# Designing a minibinder for a DUF1795 protein

The target is a DUF1795 domain-containing protein from Polyangiaceae.

Target sequence: MPFYHTQEAGFDIPAGWTDGSVNMLEYRRPEGLMRLVLARTPEGGKALSALVEARLVEQRRQLPFYELTRRAEALTAGVPSIETVATFREGDQVSYQRSLCLVFKPSFLVLAVHGPVALQADLDAMFEQAVTTLRPRPRGN

Starting binder: NSEKEEEENAERSEKFLKMAKEEAKKRGLKKETQKRVIKFLKIMGVTFYEGLSDEEAKRKIDQIISFFEN

Structure prediction before any mutation:
């Protein structure tokens, strides 16, 4: 029986249930709010690169002055992954977002940090700690 | 065809954002909070609406709205 846990507790759940959660961790700084988000959607039989390009197209369409500054392929815990780095404007401020995208079937997972560009070093440190400790969990057998 | 797929994704994104706006308004959120919800959805991109039914999308929207009600 698969084990599920939150920051507060853990418990067993039936096999075959889908985790539909969005996980959002926040930390307030004088410069603004830092966030770490894990989001999941069905991968739908699509390749990782196609899912990432679709996300980037949507972000360019919706976010003011969106600029992709890095797109890199790698392995994360043995799983193919794509990292993206971008900036965009939120009102009069520039925001920084760094994302790790990977497919862990049946889900497309995005792990992203986001906050004011002035906090980029702290956002990078948080991202790197999360990514280097990332461990895929079995879906049960 | 990637152009057709991008147009279809844009249509799903706009439908999802419209649904989120309607749900936030129905809940009586302050206008600033409504803007924060919509901005969050845009920042996350396609990951919230890809492959979801309308009912699944509404449930995800409810979860996200709850992040900002407090």
């Amino acid at each position: 029986m698969p084990f599920y846990h939150t920051q507060e507790a853990g418990f067993d759940i039936p096999a075959g249930w889908t985790d539909g959660s969005v996980n959002m961790l926040e930390y307030r700084r004088p410069e603004g709010l830092m966030r770490l988000v894990l989001a999941r959607t069905p991968e739908g039989g699509k390749a990782l690169s196609a899912l990432v390009e679709a996300r980037l197209v949507e972000q360019r369409r919706q976010l003011p002055f969106y600029e992709l500054t890095r797109r890199a392929e790698a392995l994360t815990a043995g799983v193919p992954s794509i990292e993206t780095v971008a900036t965009f404007r939120e009102g009069d401020q520039v925001s920084y977002q760094r994302s790790l995208c990977l497919v862990f079937k049946p889900s497309f997972l995005v792990l992203a940090v986001h906050g004011p560009v002035a906090l980029q070093a702290d956002l990078d440190a948080m991202f790197e700690q999360a990514v280097t400790t990332l461990r895929p969990r079995p879906r049960g057998n | 065809n990637s152009e057709k797929e991008e147009e279809e994704n844009a249509e799903r994104s706009e439908k999802f954002l419209k649904m989120a706006k309607e749900e936030a308004k129905k809940r009586g959120l302050k206008k600033e909070t409504q803007k924060r919800v919509i901005k969050f959805l845009k920042i996350m991109g396609v990951t919230f609406y890809e492959g979801l039914s309308d009912e699944e999308a509404k449930r995800k929207i409810d979860q996200i709205i709850s992040f900002f009600e407090n």

All structures and outcomes here are a model's predictions, plausible but not confirmed by measurement.

## The binder's helices

Q: Binder I43, in helix 2, packs against target F88 and H114 and hydrogen-bonds through its backbone to target Q59 and Q97. Binder F68, in helix 3, rests on target R35. What does I43->S/F68->W do?

A: It ranks far worse than the starting binder, which remains the current lead. The model finds no reliable binding pose. Serine may be too small and polar to replace isoleucine against aromatic rings, though the bulky tryptophan could also contribute.

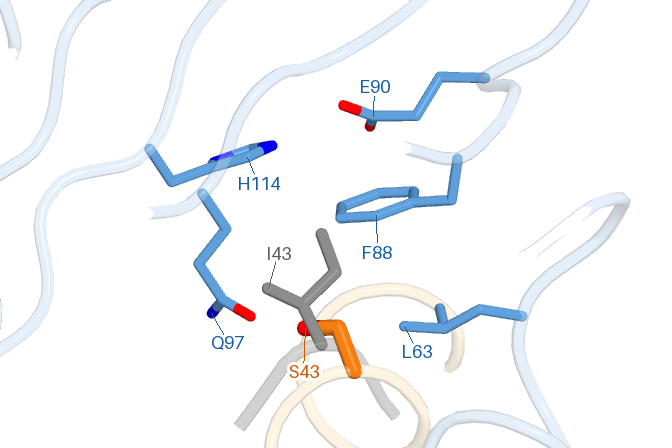
I43->S overlaid on the earlier pose, with the old side chain gray, the new one orange, and target residues including F88, Q97 and H114 blue. Each close-up shows one of several predicted models, with close polar atoms joined by dashes; the text goes by what most predictions agree on, which may be fewer bonds.

Q: Binder N9 grazes target A54, while binder A10 and V46 lie against target R61 and R55, respectively. How does N9->W/A10->W/V46->Q fare?

A: This design is inferior by the score. W9 covers target A54, W10 meets target R61 and Q62, and Q46 trades its packing for a backbone hydrogen bond to target E58. Polar links to target K46, Q62 and G20 disappear elsewhere, and these losses may outweigh the added aromatic surface.

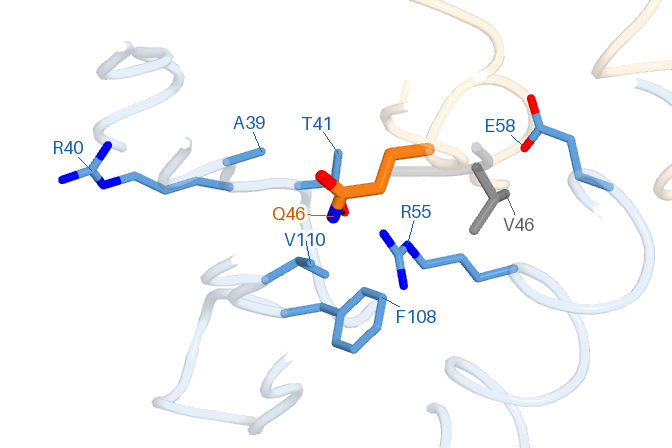
V46->Q among target residues including T41, R55 and E58.

Q: Binder Y49 only brushes target T41, and binder F68 leans on target R35. What follows from Y49->R/F68->Y?

A: The pair is predicted to be harmful. R49 finds no lasting partner, and Y68 hydrogen-bonds to target R35 in place of packing. Binder I64 reaches target V22, but hydrogen bonds to target Q62 and G20 are lost. The new polar contact may be a poor exchange for the old ones.

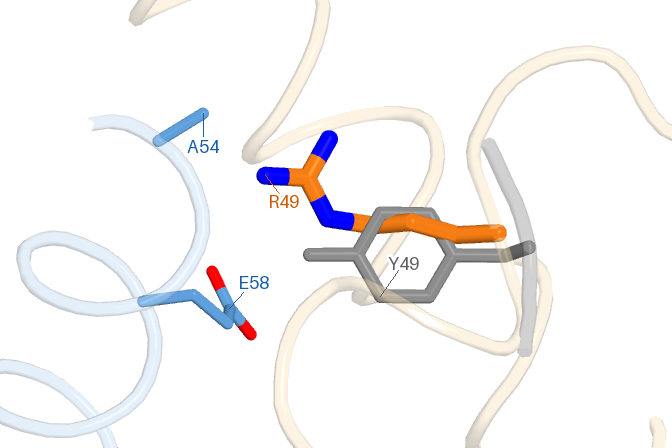
Y49->R with target A54 and E58.

## The central loop and the target's strands

Q: In the binder's loop, T47 lightly touches target T41 and R55. In helix 3, K60 contacts target V22 and hydrogen-bonds to the backbone of target R40, while I61 has no steady partner. What about T47->P/K60->R/I61->L?

A: It ranks better and becomes the current lead. P47 nestles against target A39, R55 and V110, R60 keeps the lysine's contacts, and L61 still has none. Binder M44, E50 and I64 gain contacts with target A112, T41 and V22, respectively. Proline's rigid, nonpolar ring plausibly suits this largely hydrophobic patch, but its effect cannot be separated from the other two mutations.

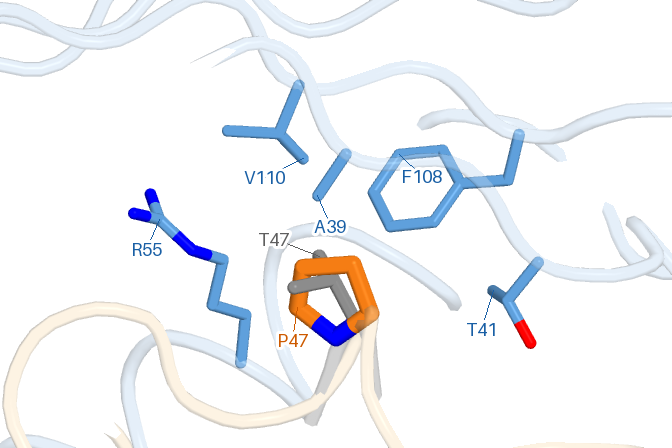
T47->P beside target A39, T41, R55, F108 and V110.

Q: Binder E6 makes no stable target contact, and binder F48 sits on target V22 and A39. How does E6->L/F48->L compare?

A: It is superior by the score, so both mutations join the current lead. L6 packs against target V57, while L48 keeps target V22 and lets go of A39. Binder M44 now reaches target V110, and binder P47 reaches target F108. The benefit may come from covering the valine, from a smaller residue letting the loop settle, or from both.

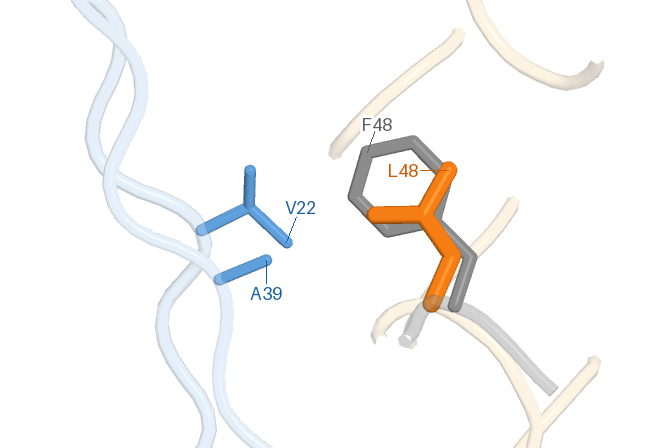
F48->L next to target V22 and A39.

Q: Binder F40 covers target M24 and V37, and binder P47 fits against target A39, R55, F108 and V110. What happens with F40->R/P47->K?

A: The design ranks far worse, and the model cannot place it with confidence. Both mutations bring positive charge to largely nonpolar surfaces, where shedding water is probably costly.

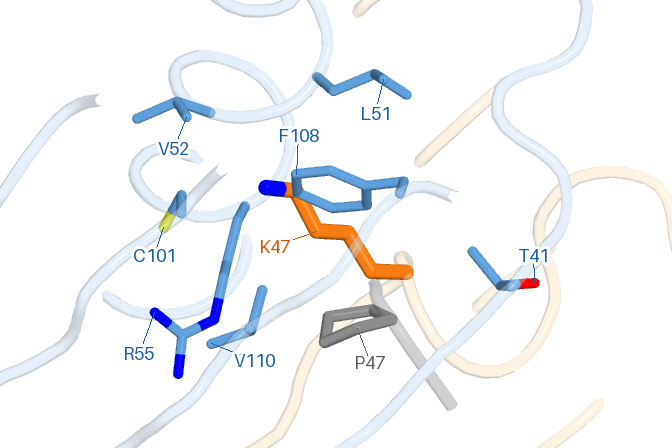
P47->K overlaid on the earlier pose near target L51, R55, F108 and V110.

## The helices on either side of the loop

Q: Binder L17 grazes target Q62. Binder Q63 lies on target S21 and hydrogen-bonds to the target backbone at G20 and V22. What is the effect of L17->V/Q63->R?

A: The prediction is strongly harmful. V17 still grazes target Q62, but R63 keeps only the bond to G20. Binder P47 and F67 also lose their packing with target R55 and V22, respectively. Glutamine's amide can both donate and accept hydrogen bonds, so it may match this backbone better than arginine's side chain, which only donates.

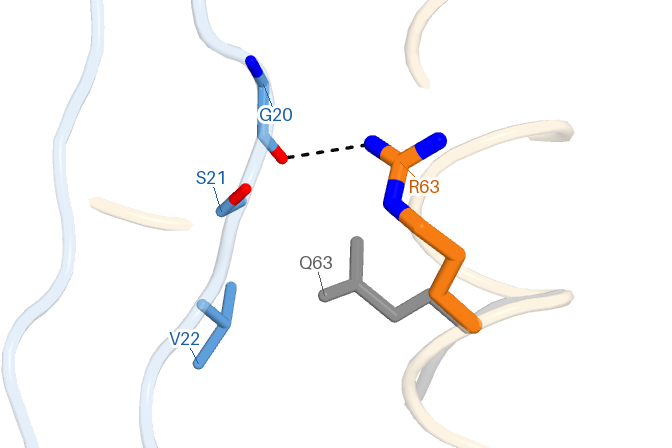
Q63->R alongside target G20, S21 and V22.

Q: In binder helix 1, L6 rests on target V57 and E14 hydrogen-bonds to target Q62. Where does L6->G/E14->G rank?

A: Far below the current lead. G6 has no steady contact, G14 merely brushes target R61, and binder M44 loses target V110. Besides removing two interacting side chains, the flexible glycines probably destabilize the helix.

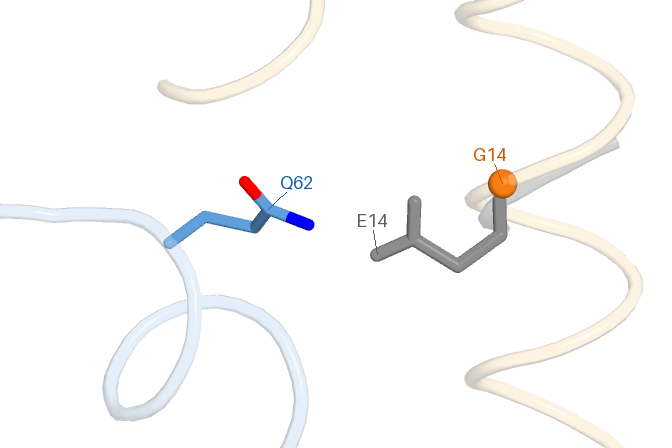
E14->G with target Q62.

Q: Binder F40 meets target M24 and V37, binder I43 meets target F88 and H114, and binder F68 meets target R35. What does F40->Y/I43->V/F68->I change?

A: The result is greatly inferior by the score, with no dependable pose. A hydroxyl on a nonpolar patch, a shorter side chain at 43 or the missing ring at 68 could each be responsible.

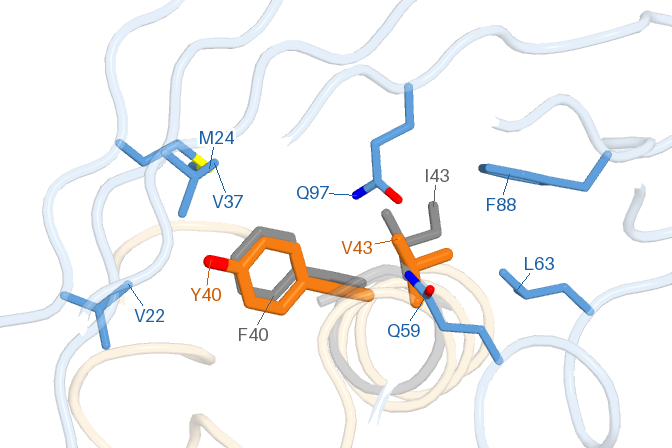
I43->V and F40->Y overlaid on the earlier pose near target M24, V37, Q59 and F88.

Q: Binder R12 and R36 sit near like charges, target K46 and R35 respectively, and binder F68 packs against that same R35. How does R12->E/R36->I/F68->L perform?

A: It ranks far worse, and its placement on the target is uncertain. Any relief from charge repulsion is apparently outweighed, but there are no reliable contacts to show how.

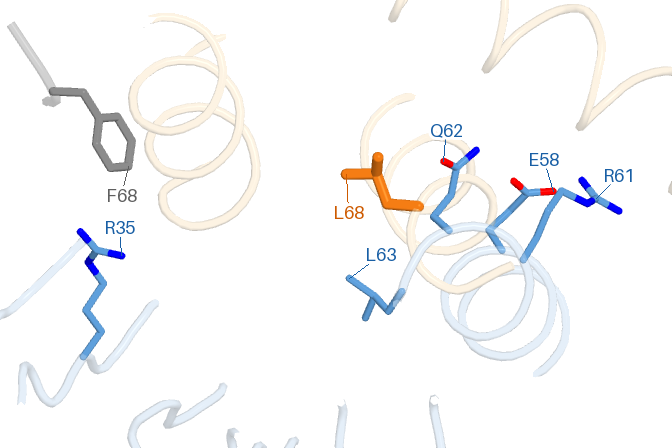
F68->L overlaid on the earlier pose, with target residues including R35, R61 and Q62.

## The loop and helix 3

Q: Binder V46 lies against target A54 and R55, next to binder P47 on target A39, R55, F108 and V110. What comes of V46->M/P47->Q?

A: These mutations are predicted to be very harmful. M46 touches target A54 and E58, while Q47 keeps proline's partners and adds a hydrogen bond to R55. Despite some gains elsewhere, binder M44 loses target V110 and binder E50 loses its bond to target T41. The contacts alone do not explain so large a drop; the loop may depend on proline's rigidity.

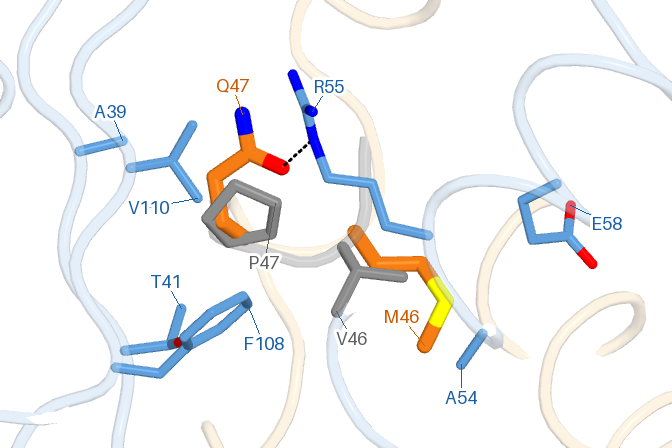
P47->Q and V46->M among target A39, A54, R55, E58, F108 and V110.

Q: Binder E50 forms a salt bridge with target K46 and a backbone hydrogen bond to target T41. Binder Q63 bonds to the target backbone at G20 and V22, and binder F67 covers target V22 and M24. How does E50->H/Q63->T/F67->V fare?

A: It ranks worse. H50 gives up the salt bridge but keeps the backbone bond, packs against target T41, E43 and L51, and bonds to the E43 backbone. T63 loses steady contact, and V67 retains only target M24. The shorter helix 3 side chains may cost more than histidine adds.

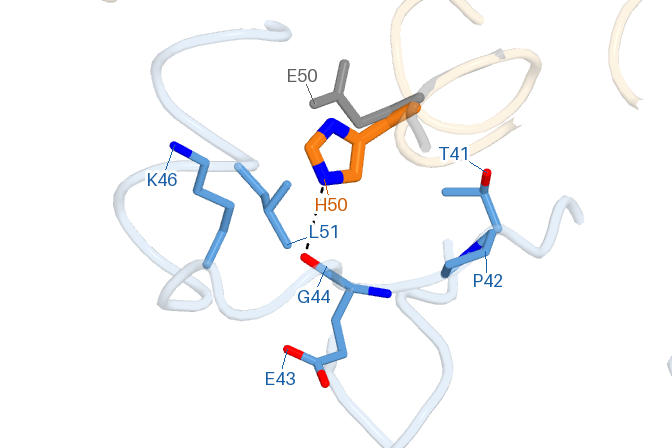
E50->H near target T41, E43, K46 and L51.

## Helix 2 and the target's strands

Q: Binder R12 is close to the like charge of target K46, and binder I43 presses on target F88 and H114. What does R12->W/I43->T do?

A: By the score, it is far inferior. W12 finds no stable partner. T43 keeps its backbone bonds and target F88 but loses H114, while binder M44, V46 and P47 each lose some packing. A smaller, more polar residue at 43 may loosen this whole stretch, although W12 could share the blame.

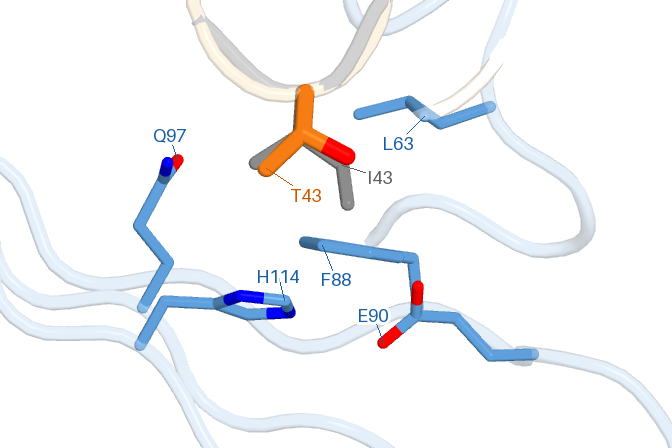
I43->T beside target F88, Q97 and H114.

Q: Binder E5 has no steady contact in the current lead, binder K39 forms a salt bridge with target E90, and binder F40 lies on target M24 and V37. What about E5->A/K39->I/F40->W?

A: This design ranks far worse and yields no trustworthy pose. Isoleucine cannot keep the salt bridge, and tryptophan may be too large for phenylalanine's site.

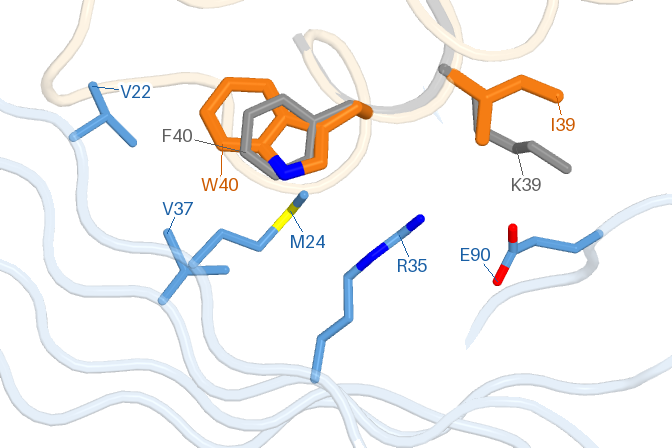
F40->W and K39->I overlaid on the earlier pose near target M24, V37 and E90.

Q: With binder R12 still near target K46, and binder I43 on target F88 and H114, how does R12->Y/I43->A compare?

A: It is predicted to do great harm. Y12 makes no lasting contact. A43 keeps its backbone bonds and target F88 but falls short of H114, and binder K39 loses its salt bridge to target E90. Every design that shrinks position 43 ranks far worse, suggesting that isoleucine's full bulk matters, though none changes it alone.

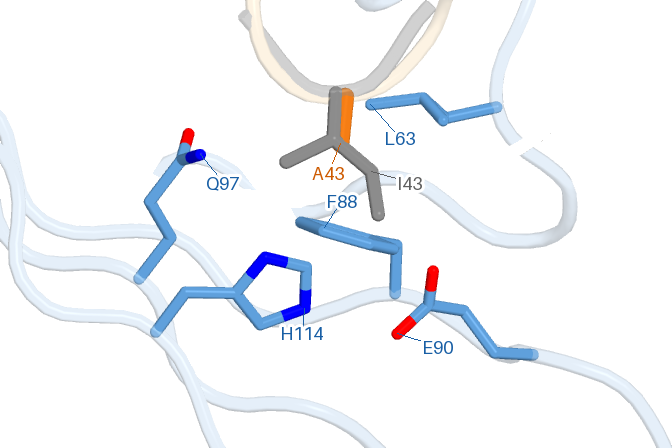
I43->A with target F88, E90, Q97 and H114.

## Along the target's helix

Q: Binder N1 skims target E53 and A54, and binder L41 has no steady target contact. What is the effect of N1->L/L41->I?

A: The pair is predicted to be helpful and enters the current lead. L1 packs along target A50, E53 and A54 and bonds through its backbone to E53. Binder N9 gains packing and a hydrogen bond at target A54, while binder I64 leaves target V22. Leucine probably suits the small nonpolar alanines. I41 still has no target partner but could alter packing within the binder.

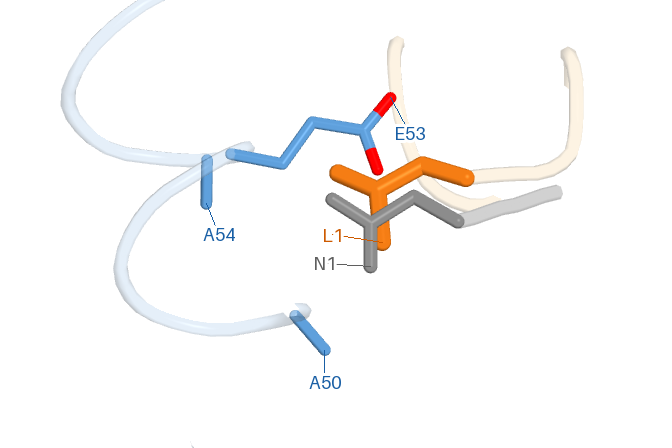
N1->L against target A50, E53 and A54.

Q: Binder S13 touches and hydrogen-bonds to target E58. Binder E50 pairs with target K46 and bonds through its backbone to target T41. What follows from S13->R/E50->A?

A: The design is inferior by the score. R13 forms a salt bridge with target E58 and touches target Q62, but also approaches the positive target R61. A50 keeps only the backbone bond, and binder N9 loses target A54. Repulsion and lost contacts probably outweigh the new salt bridge.

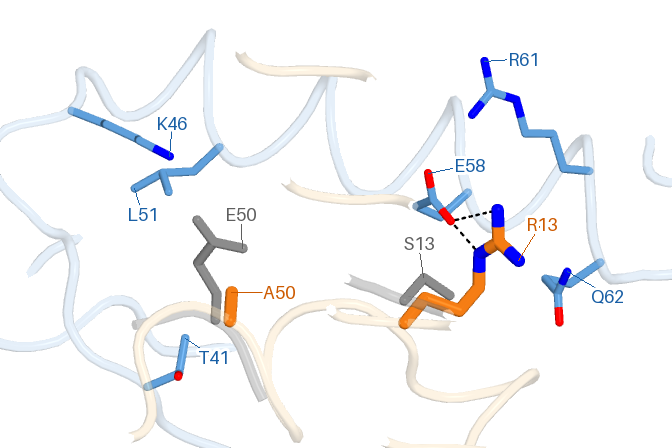
S13->R and E50->A with target T41, K46, E58, R61 and Q62.

## The whole interface

The best design carries N1->L/E6->L/L41->I/T47->P/F48->L/K60->R/I61->L. It ranks far better than the starting binder, and its interface is confidently predicted.

Final binder: LSEKELEENAERSEKFLKMAKEEAKKRGLKKETQKRVIKFIKIMGVPLYEGLSDEEAKRRLDQIISFFEN

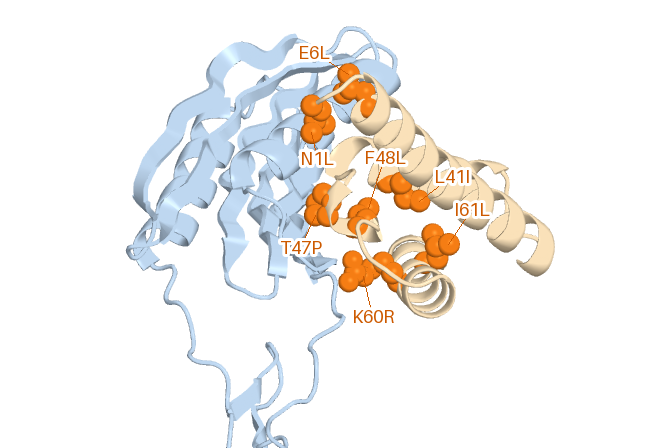
The final complex, with the target pale blue, the binder pale orange and the mutated side chains as orange spheres.

Because the mutations come in groups, preferences at single positions are inferences. At the centre, the predictions favor closely fitting hydrophobic side chains: binder F40 on target M24 and V37, I43 on target F88 and H114, M44 on target V37, V110 and A112, and a rigid P47 on target A39, R55, F108 and V110. Binder leucines at 1 and 6 extend the packing along the target's helix, while L48, F67 and F68 between them cover target V22, M24 and R35.

Around that core, the predictions favor keeping matched polar pairs: binder K39 with target E90, E50 with target K46, S13 with target E58, E14 with target R61 and Q62, and R60 and Q63 with the target backbone.

They disfavor smaller residues at binder position 43, charge or extra bulk at 40, long polar side chains at 47, glycines in helix 1, and replacing Q63 or F68. Designs rank best when they add nonpolar packing while keeping the core and its polar partners in place.